# A nanobody against a fungal globin-like protein

The site considered here, on the globin-like protein of Basidiobolus meristosporus CBS 931.73, posed a mixed chemical problem. Its helices presented leucine, isoleucine and proline among serines and a few charged residues, while a neighbouring loop exposed stretches of backbone. A binder must cover such nonpolar surfaces without stranding polar groups away from water or a partner.

The target sequence was: MSSTCSSVPTLLDLFSERMVEVLVDRFYKYNLRDRNIKHFFKGVNMEHLKSMQTKYLLHVLGGKQYNGRSMRAAHKRLLDFKDKHFDSILKNLTKAMKDIKLSDPIIKLVLSSAESTRDEVLGR

The starting binder, a nanobody (VHH) of 116 residues, was: QLQLVESGGGLVQAGGSLRLSCTASGSVFLQGWFRQGPGKEREFVAYIDVEDGSTYYADSVKGRFTISRDNAKNTLYLQMNSLKSEDTAVYYCAAFELSQGSRAIWGKGTRVTVSS

In silico complex, binder last:
Amino acid sequence: MSSTCSSVPTLLDLFSERMVEVLVDRFYKYNLRDRNIKHFFKGVNMEHLKSMQTKYLLHVLGGKQYNGRSMRAAHKRLLDFKDKHFDSILKNLTKAMKDIKLSDPIIKLVLSSAESTRDEVLGR
Amino acid sequence: QLQLVESGGGLVQAGGSLRLSCTASGSVFLQGWFRQGPGKEREFVAYIDVEDGSTYYADSVKGRFTISRDNAKNTLYLQMNSLKSEDTAVYYCAAFELSQGSRAIWGKGTRVTVSS
């Protein structure tokens, strides 16, 4: 079969580069201002934090493989991060997706993918 | 297991038309077409929201390609008109469902060659 059989399309293929940039920017800003989780980000270099959230979103969309161990290492200060804080992340991602006018089925697919990362993010 | 079966590719002269078909074996939330030309990265072509029928197109195909779906036959179509040499590619039907995370289920592809 063709070489393209080994390159499965992902949700990332439905986003332009500009759409990803705006999504990351909106998600990052919602997380920074969310009273339930913003304290986890105090004292973090803002460029580094945005880079980490970019890498997470690219993983959720299927654009990059990443290691759950590397994610926990990057979020060591999040050792007290619980299910309720992850739920806040999902709400903020939903807001960001609505800002860029994603259709409901795409939003559902992205949230389902993000949900699959919960245990990895929480270290359990 | 959701499976996708594509058909309709072939050789066509510039300015001509082709219609691609893709039959799905089960329910899908979002279905669409991607393509990969020689030496190029895979690009999105069009998708349709199965629930409400809304359609979305890449800028490079707007006005020339039409995506549609026959829900009774569970079959997706791509009508390609005014074909150009740059439309030469392998065209893939893809479908998204929640159980696959961010990955699509996709077919083996159908080759479209547009000669000048």
């Amino acid at each position: 079969m063709s070489s393209t059989c080994s390159s499965v399309p992902t949700l990332l293929d439905l986003f332009s580069e500009r759409m990803v940039e705006v999504l990351v920017d909106r998600f990052y800003k919602y997380n920074l201002r969310d009273r339930n989780i913003k304290h986890f980000f105090k004292g973090v270099n803002m460029e580094h934090l945005k880079s980490m959230q970019t890498k997470y979103l690219l993983h959720v969309l299927g654009g990059k493989q990443y290691n759950g161990r590397s994610m926990r290492a990057a979020h060591k200060r999040l050792l007290d991060f619980k299910d309720k804080h992850f739920d806040s992340i999902l709400k903020n991602l939903t807001k960001a997706m609505k800002d860029i006018k994603l259709s409901d089925p795409i939003i559902k697919l992205v949230l389902s993918s993000a949900e699959s990362t919960r245990d990895e993010v929480l270290g359990r | 297991q959701l499976q996708l079966v594509e058909s309709g590719g072939g050789l066509v002269q510039a300015g001509g038309s082709l219609r691609l078909s893709c039959t799905a074996s089960g329910s899908v939330f979002l279905q669409g077409w991607f393509r990969q030309g020689p030496g190029k990265e895979r690009e999105f072509v069009a998708y349709i929201d199965v629930e409400d029928g809304s359609t979305y197109y890449a800028d490079s195909v707007k006005g020339r390609f039409t995506i549609s779906r026959d829900n009774a036959k569970n079959t997706l179509y791509l009508q390609m008109n005014s074909l150009k040499s740059e439309d030469t590619a392998v065209y893939y039907c893809a479908a998204f469902e929640l159980s696959q995370g961010s990955r699509a289920i996709w077919g083996k592809g159908t080759r479209v060659t547009v000669s000048s």

Residues are numbered sequentially along each chain, not by an antibody scheme. All structures and binding outcomes below were computed predictions, not measurements.

In the starting model, the binder's third hypervariable loop, CDR3, supplied much of the interface. Its F96 lay against the target's T10, L11, L14 and L109, and its S102 and A104 formed backbone hydrogen bonds with the target's L11 and P9. The binder's framework also took part, with F34 on the target's D13 and L14, and R42 in a salt bridge with that same D13.

## 1. E97W/L98S

Predicted binding strength for the E97W/L98S mutant was lower than for the starting design. In the binder's CDR3, E97 had only grazed the target's L109, whereas L98 had rested on it and made a backbone hydrogen bond to the target's S112. The mutant had no reliable bound pose. Serine may have given up useful nonpolar contact, or tryptophan may have been too bulky.

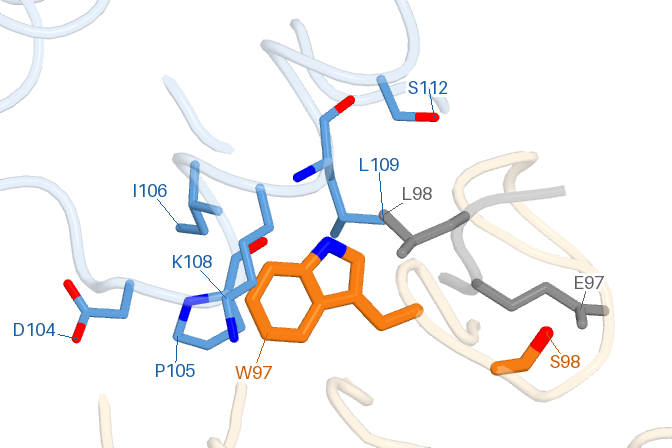
E97W/L98S laid onto the earlier pose near the target's K108, L109 and S112, with old side chains gray, new ones orange and target residues blue. Throughout, dashed lines are the polar contacts of just the one model drawn; the text goes by what most predictions agree on, which may be fewer bonds.

## 2. V28T

Were the binder to take on V28T, the predicted result would be a large improvement over the starting design. This CDR1 mutation replaced a methyl group with a hydroxyl at nearly constant size. Neither residue touched the target consistently, so the contacts did not explain the gain. V28T was carried forward.

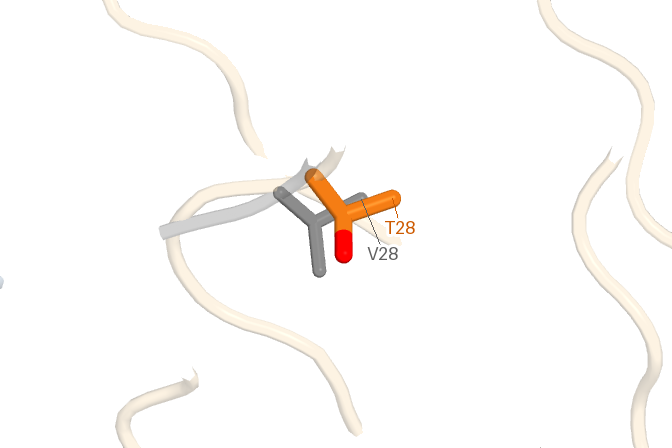
V28T in the binder, with no target residue close enough to be drawn.

## 3. F29I/S102A

The binder bearing F29I/S102A was predicted to engage the target more tightly than the best design so far. In CDR1, F29 had touched the target's P105, K108 and L109, and the smaller isoleucine kept P105 and L109. In CDR3, A102 retained serine's backbone hydrogen bond to the target's L11 and its packing against L11 and L61.

Removing a hydroxyl beside two leucines plausibly made burial easier, but neither mutation could be credited alone. Both were carried forward.

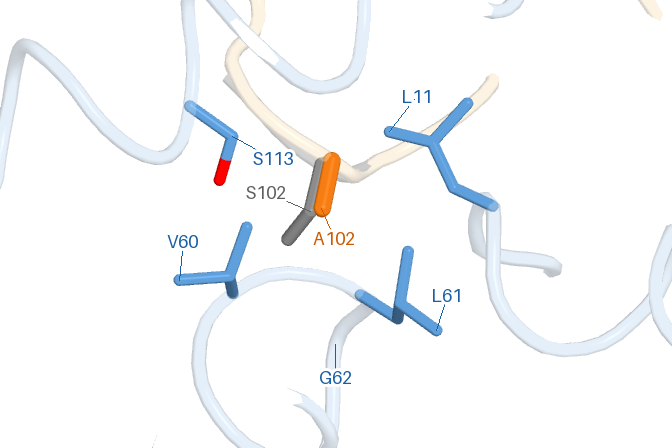
S102A beside the target's L11, V60 and L61.

## 4. T28V

Given T28V, the mutant was expected to fall short of the best design so far. Restoring valine created no lasting target contact at binder position 28, although the binder's Y47 gained contact with the target's L14. The result agreed with mutant 2 and suggested an indirect effect, perhaps on the shape of CDR1. Threonine stayed.

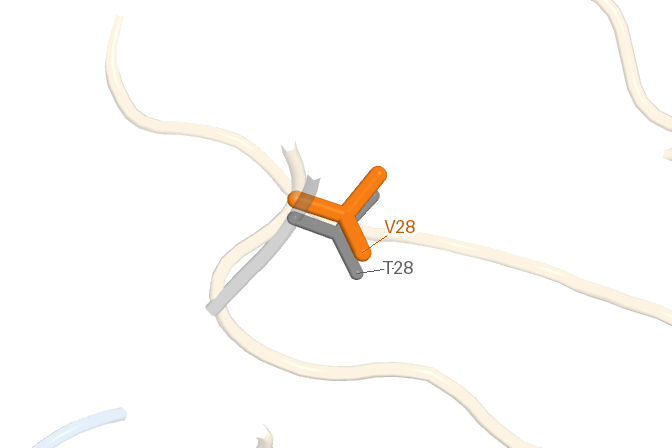
T28V in the binder, with no target residue near enough to show.

## 5. Y47S/R103E

When Y47S/R103E was put into the binder, predicted affinity fell far below that of the best design so far. The binder's Y47, at the edge of CDR2, had hydrogen-bonded to the target's S103 and leaned on I106. In CDR3, R103 had lain against the target's V8.

The mutant could not be placed with confidence. Serine probably could not span the gap that tyrosine had filled, and glutamate both shortened the other side chain and reversed its charge.

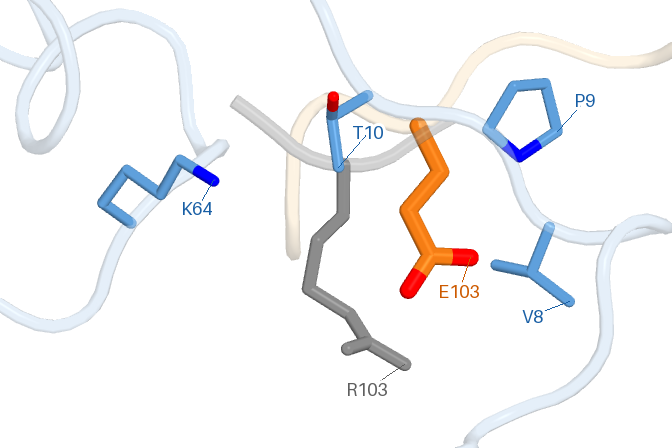
R103E near the target's V8, P9, T10 and K64.

## 6. L30Y/L98F

Modelled binding for the L30Y/L98F mutant seemed far weaker than for the best design so far. The binder's L30 had covered the target's P105 and L109, and its L98 had covered K108 and L109 on the same helix. No convincing pose emerged with the aromatic replacements. Both were still largely nonpolar, so the likelier difficulty was fitting a larger, rigid ring at one or both positions.

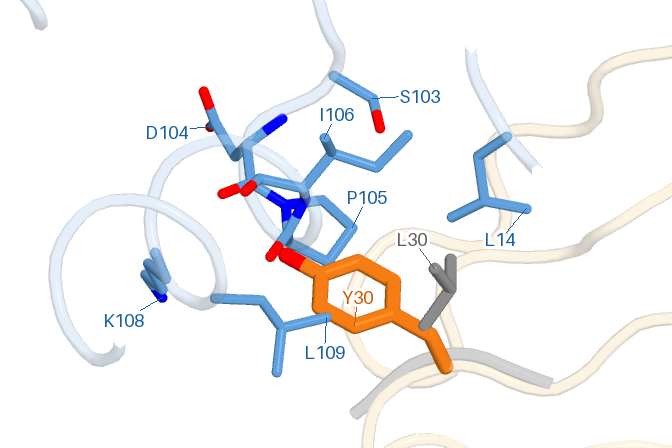
L30Y laid onto the earlier pose near the target's P105, I106 and L109.

## 7. L98R/A104L

Adding L98R/A104L to the best design so far led to a large predicted loss of binding. The binder's L98 had met the target's K108 and L109, while A104 had sat against the target's P9 and bonded to its backbone. The mutant's placement was uncertain. Arginine would have brought positive charge close to a lysine, and leucine might have pushed the paired backbones apart.

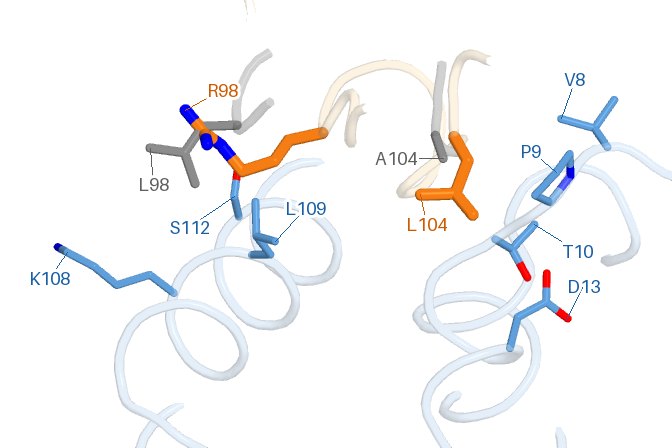
L98R and A104L with the target's V8, P9, K108 and L109.

## 8. D49M/A102F

The binder bearing D49M/A102F was predicted to hold the target far less tightly than the best design so far. In CDR2, D49 had touched the target's P105. The binder's A102 had nestled against the target's L11 and L61 with its backbone bonded to L11. No dependable complex was obtained. A phenyl ring probably needed more room than that close approach allowed, although methionine may also have contributed.

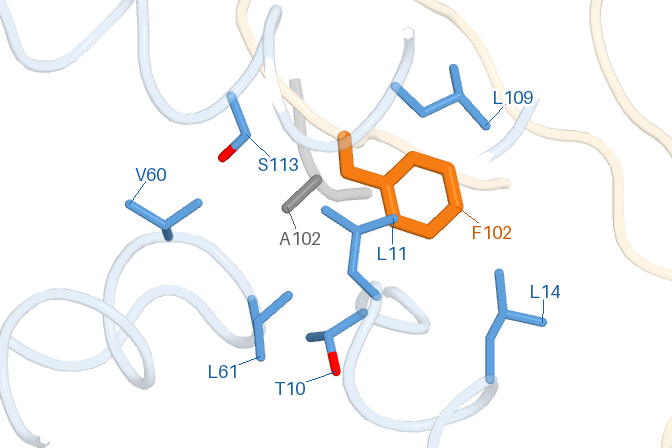
A102F among the target's L11, V60, L61 and L109.

## 9. D49P/F96R/L98I

Given D49P/F96R/L98I, the mutant was expected to fall far short of the best design so far. The binder's F96 had occupied the patch formed by the target's T10, L11, L14 and L109, with D49 and L98 along the helix bearing the target's P105 and L109.

The model settled on no clear pose. Burying arginine among leucines was a likely cost, but proline could also have strained CDR2, and isoleucine's different branching could have disturbed packing.

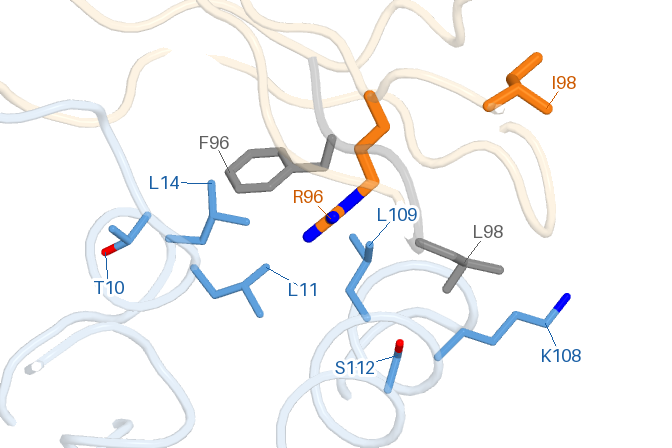
F96R and L98I laid onto the earlier pose near the target's L11, L14, K108 and L109.

## 10. Y47F

When Y47F was put into the best design so far, computed affinity fell sharply. The binder's tyrosine had set its ring against the target's I106 and hydrogen-bonded to the target's S103. Phenylalanine lacked only the hydroxyl, yet the mutant had no trustworthy pose. This single mutation suggested that the hydrogen bond mattered and that the ring alone was insufficient.

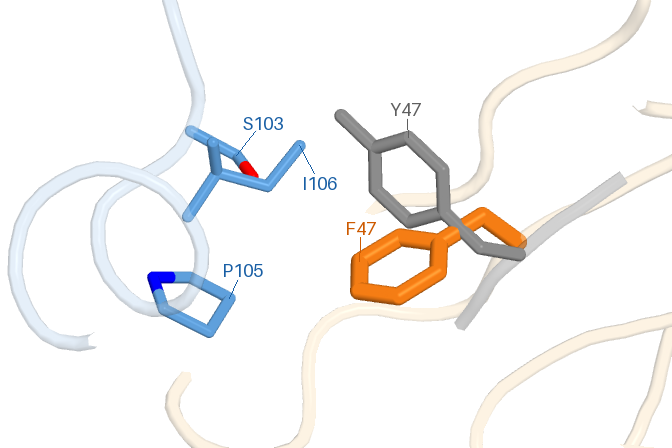
Y47F laid onto the earlier pose beside the target's S103, P105 and I106.

## 11. T28V/E97Q/A104G

Predicted binding strength for the T28V/E97Q/A104G mutant was higher than for the best design so far. Binder position 28 still made no steady contact, and Q97 brushed the target's L109 as glutamate had, but without the charge. The binder's G104 kept the backbone hydrogen bond to the target's P9 while giving up alanine's packing there.

The binder's A94 and F96 now reached that proline, suggesting that losing a methyl group let it settle closer to them. Meanwhile, the binder's R42 lost its hold on the target's S7 backbone and P9, and its salt bridge with D13.

Valine at position 28 had been unfavorable alone, so the other mutations apparently outweighed or altered its effect. All three were carried forward.

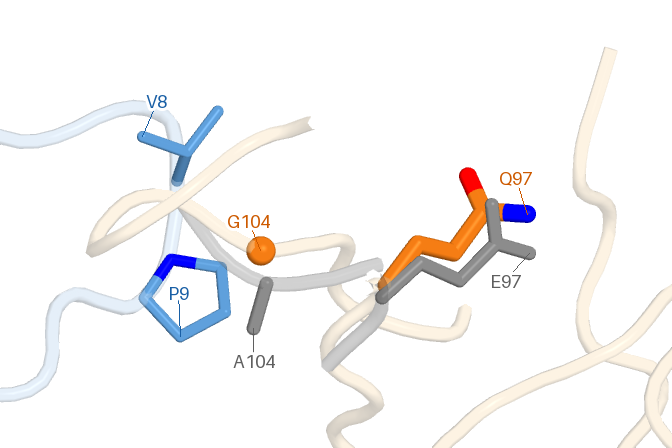
E97Q and A104G, shown with the target's V8 and P9.

## 12. Y47W/R103G

Were the best design so far to take on Y47W/R103G, the predicted result would be a large loss of binding. The binder's Y47 had contacted the target's L14, I106 and S103, while its R103 had lain on the target's V8 and bonded to the backbone of G62. No reliable pose remained. Tryptophan could not reproduce tyrosine's hydroxyl geometry and glycine removed the arginine side chain, so either could have been responsible.

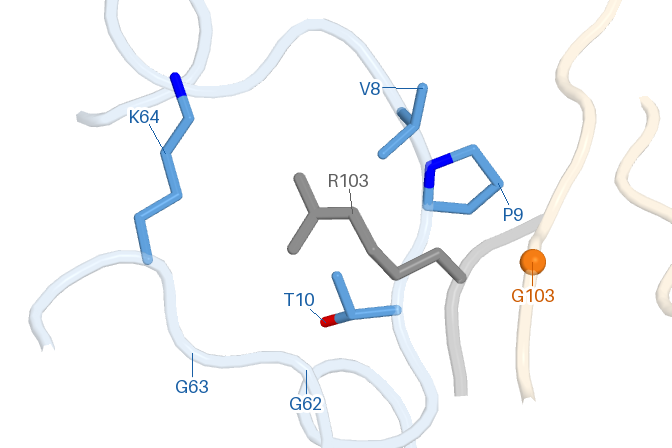
R103G laid onto the earlier pose near the target's V8 and G62.

## 13. Y47I/G101I/G104I

The binder bearing Y47I/G101I/G104I was modelled as engaging far less tightly than the best design so far, and its position on the target was unresolved. Isoleucine at binder position 47 had no hydroxyl to offer the target's S103. In CDR3, G101 had skimmed the target's L109, S112 and S113, and G104 had bonded to the target's P9. Branched side chains there might have crowded the interface or restricted the loop's backbone.

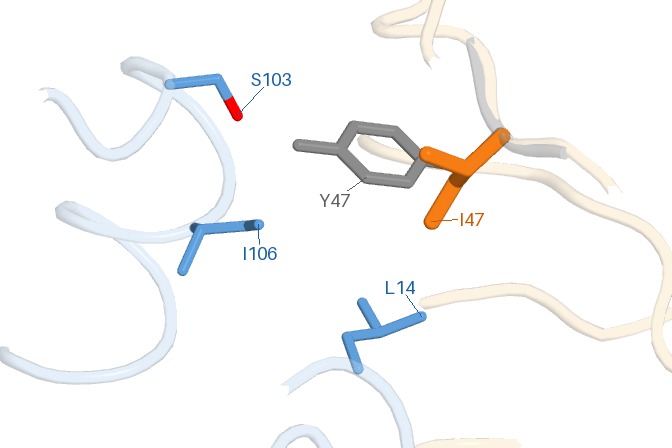
Y47I laid onto the earlier pose beside the target's L14, S103 and I106.

## 14. A102L

Given A102L, the mutant was expected to bind far more weakly than the best design so far. The binder's alanine had fitted against the target's L11 and L61 while pairing with the L11 backbone. Leucine suited those neighbours chemically, yet gave no convincing complex. Size therefore seemed the limit here, consistent with the phenylalanine in mutant 8.

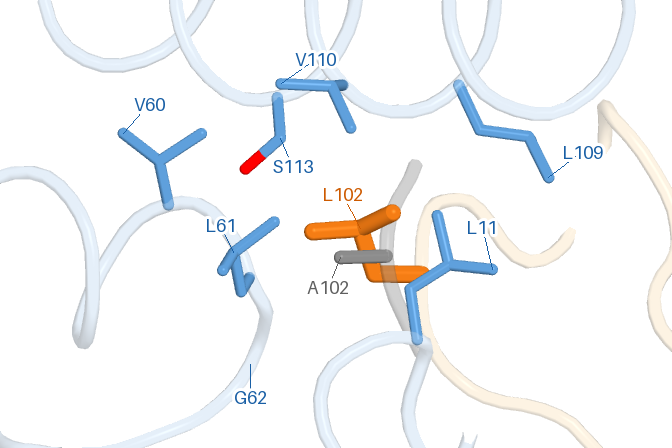
A102L among the target's L11, L61, L109 and S113.

## 15. D49N

When D49N was put into the binder, predicted affinity held about level with the best design so far. Asparagine touched the target's P105 just as aspartate had. The two are similar in shape, so the negative charge seemed dispensable at this CDR2 position. The mutation was not carried forward.

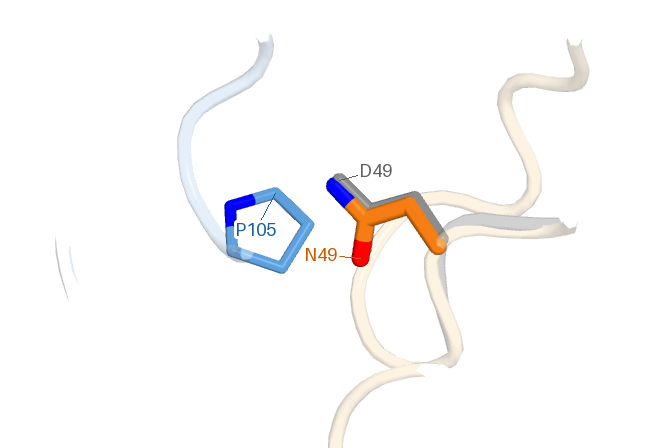
D49N beside the target's P105.

## 16. D49W/Y56H/F96Y

Computed binding for the D49W/Y56H/F96Y mutant was far weaker than for the best design so far. The binder's D49 had met the target's P105, its Y56 had scarcely reached the target's S103, and its F96 had covered the target's P9, T10, L11 and L109. The mutant could not be placed reliably. Tryptophan's bulk or a buried tyrosine hydroxyl were plausible causes, though histidine could not be excluded.

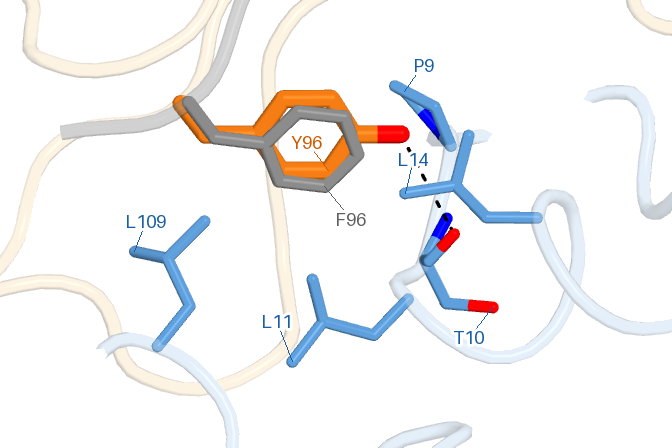
F96Y among the target's P9, T10, L11, L14 and L109.

## 17. Y47D/F96I/A102G

Adding Y47D/F96I/A102G to the best design so far produced a large predicted loss of binding, with no well-defined pose. The binder lost one ring from the target's L14 and I106, another from the patch around L11 and L109, and a methyl group from beside L61. The combined loss of nonpolar surface probably mattered, as may the loss of tyrosine's hydrogen bond.

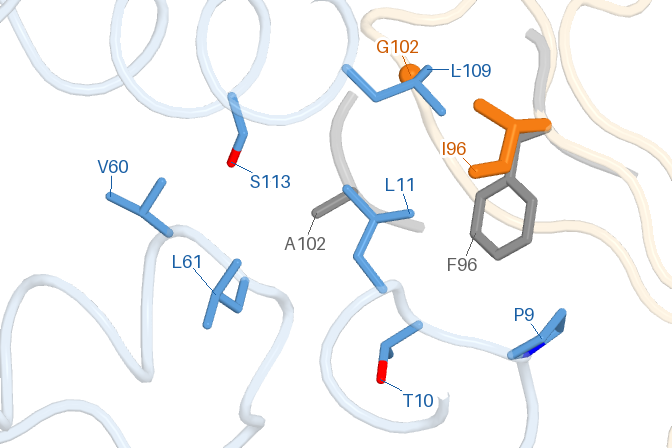
F96I and A102G laid onto the earlier pose near the target's P9, L11, L61 and L109.

## 18. G101I

The binder bearing G101I was predicted to engage the target far less tightly than the best design so far. Glycine had lightly touched the target's L109, S112 and S113, but isoleucine found no steady contact.

The binder's S99 gained a backbone hydrogen bond to the target's S112, and its Q100 gained one, with packing, at the target's S116. In exchange, the binder's L98 lost its bond to S112, and its I29 and A102 left the target's P105 and L61, respectively. The loop apparently shifted to accommodate isoleucine, at the expense of the wider fit.

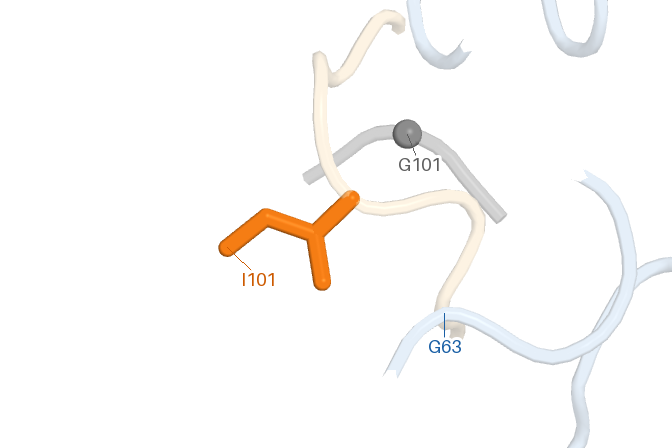
G101I, with the old binder laid onto the new pose and the target's G63 drawn.

## The best design and what this target wants

Mutant 11 was the best overall. It differed from the start by F29I/E97Q/S102A/A104G, with position 28 back at valine. It was predicted to bind far better than the start, and its interface was modelled with moderate confidence.

Its sequence was: QLQLVESGGGLVQAGGSLRLSCTASGSVILQGWFRQGPGKEREFVAYIDVEDGSTYYADSVKGRFTISRDNAKNTLYLQMNSLKSEDTAVYYCAAFQLSQGARGIWGKGTRVTVSS

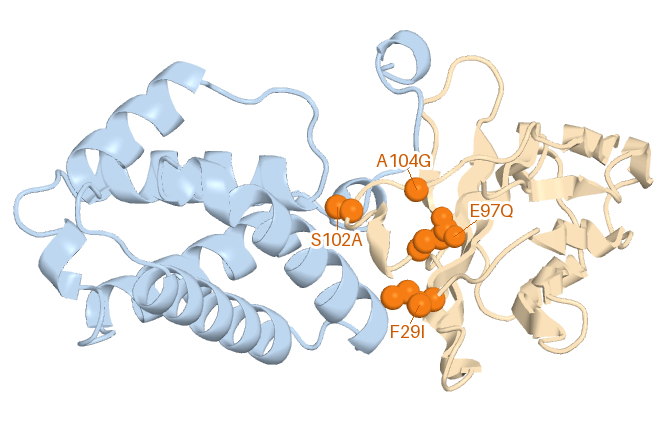
The final complex, with the target pale blue, the binder pale orange and side chains that differ from the start as orange spheres.

The predictions favored closely fitted nonpolar side chains. The binder's F96 covered the target's P9, T10, L11 and L109, while its I29, L30 and L98 lined the helix bearing the target's P105, K108 and L109. Binder position 47 called for tyrosine, with a ring for the target's L14 and I106 and a hydroxyl for its S103.

Where CDR3 approached most closely, the predictions favored small residues: glycine at 101, alanine at 102 and, on evidence from combined mutations only, glycine at 104. The last two paired with the target's backbone, and between them the binder's R103 reached the target's V8 and G62. Binder position 49 accepted aspartate or asparagine, and threonine at 28 was preferred when tested alone, despite making no steady contact.

The clearest things to avoid were removing the hydroxyl at binder position 47 and adding bulk at 101 or 102. Less directly, the combined mutants argued against charge or larger rings at the nonpolar contacts, and against trimming away the side chains that covered them.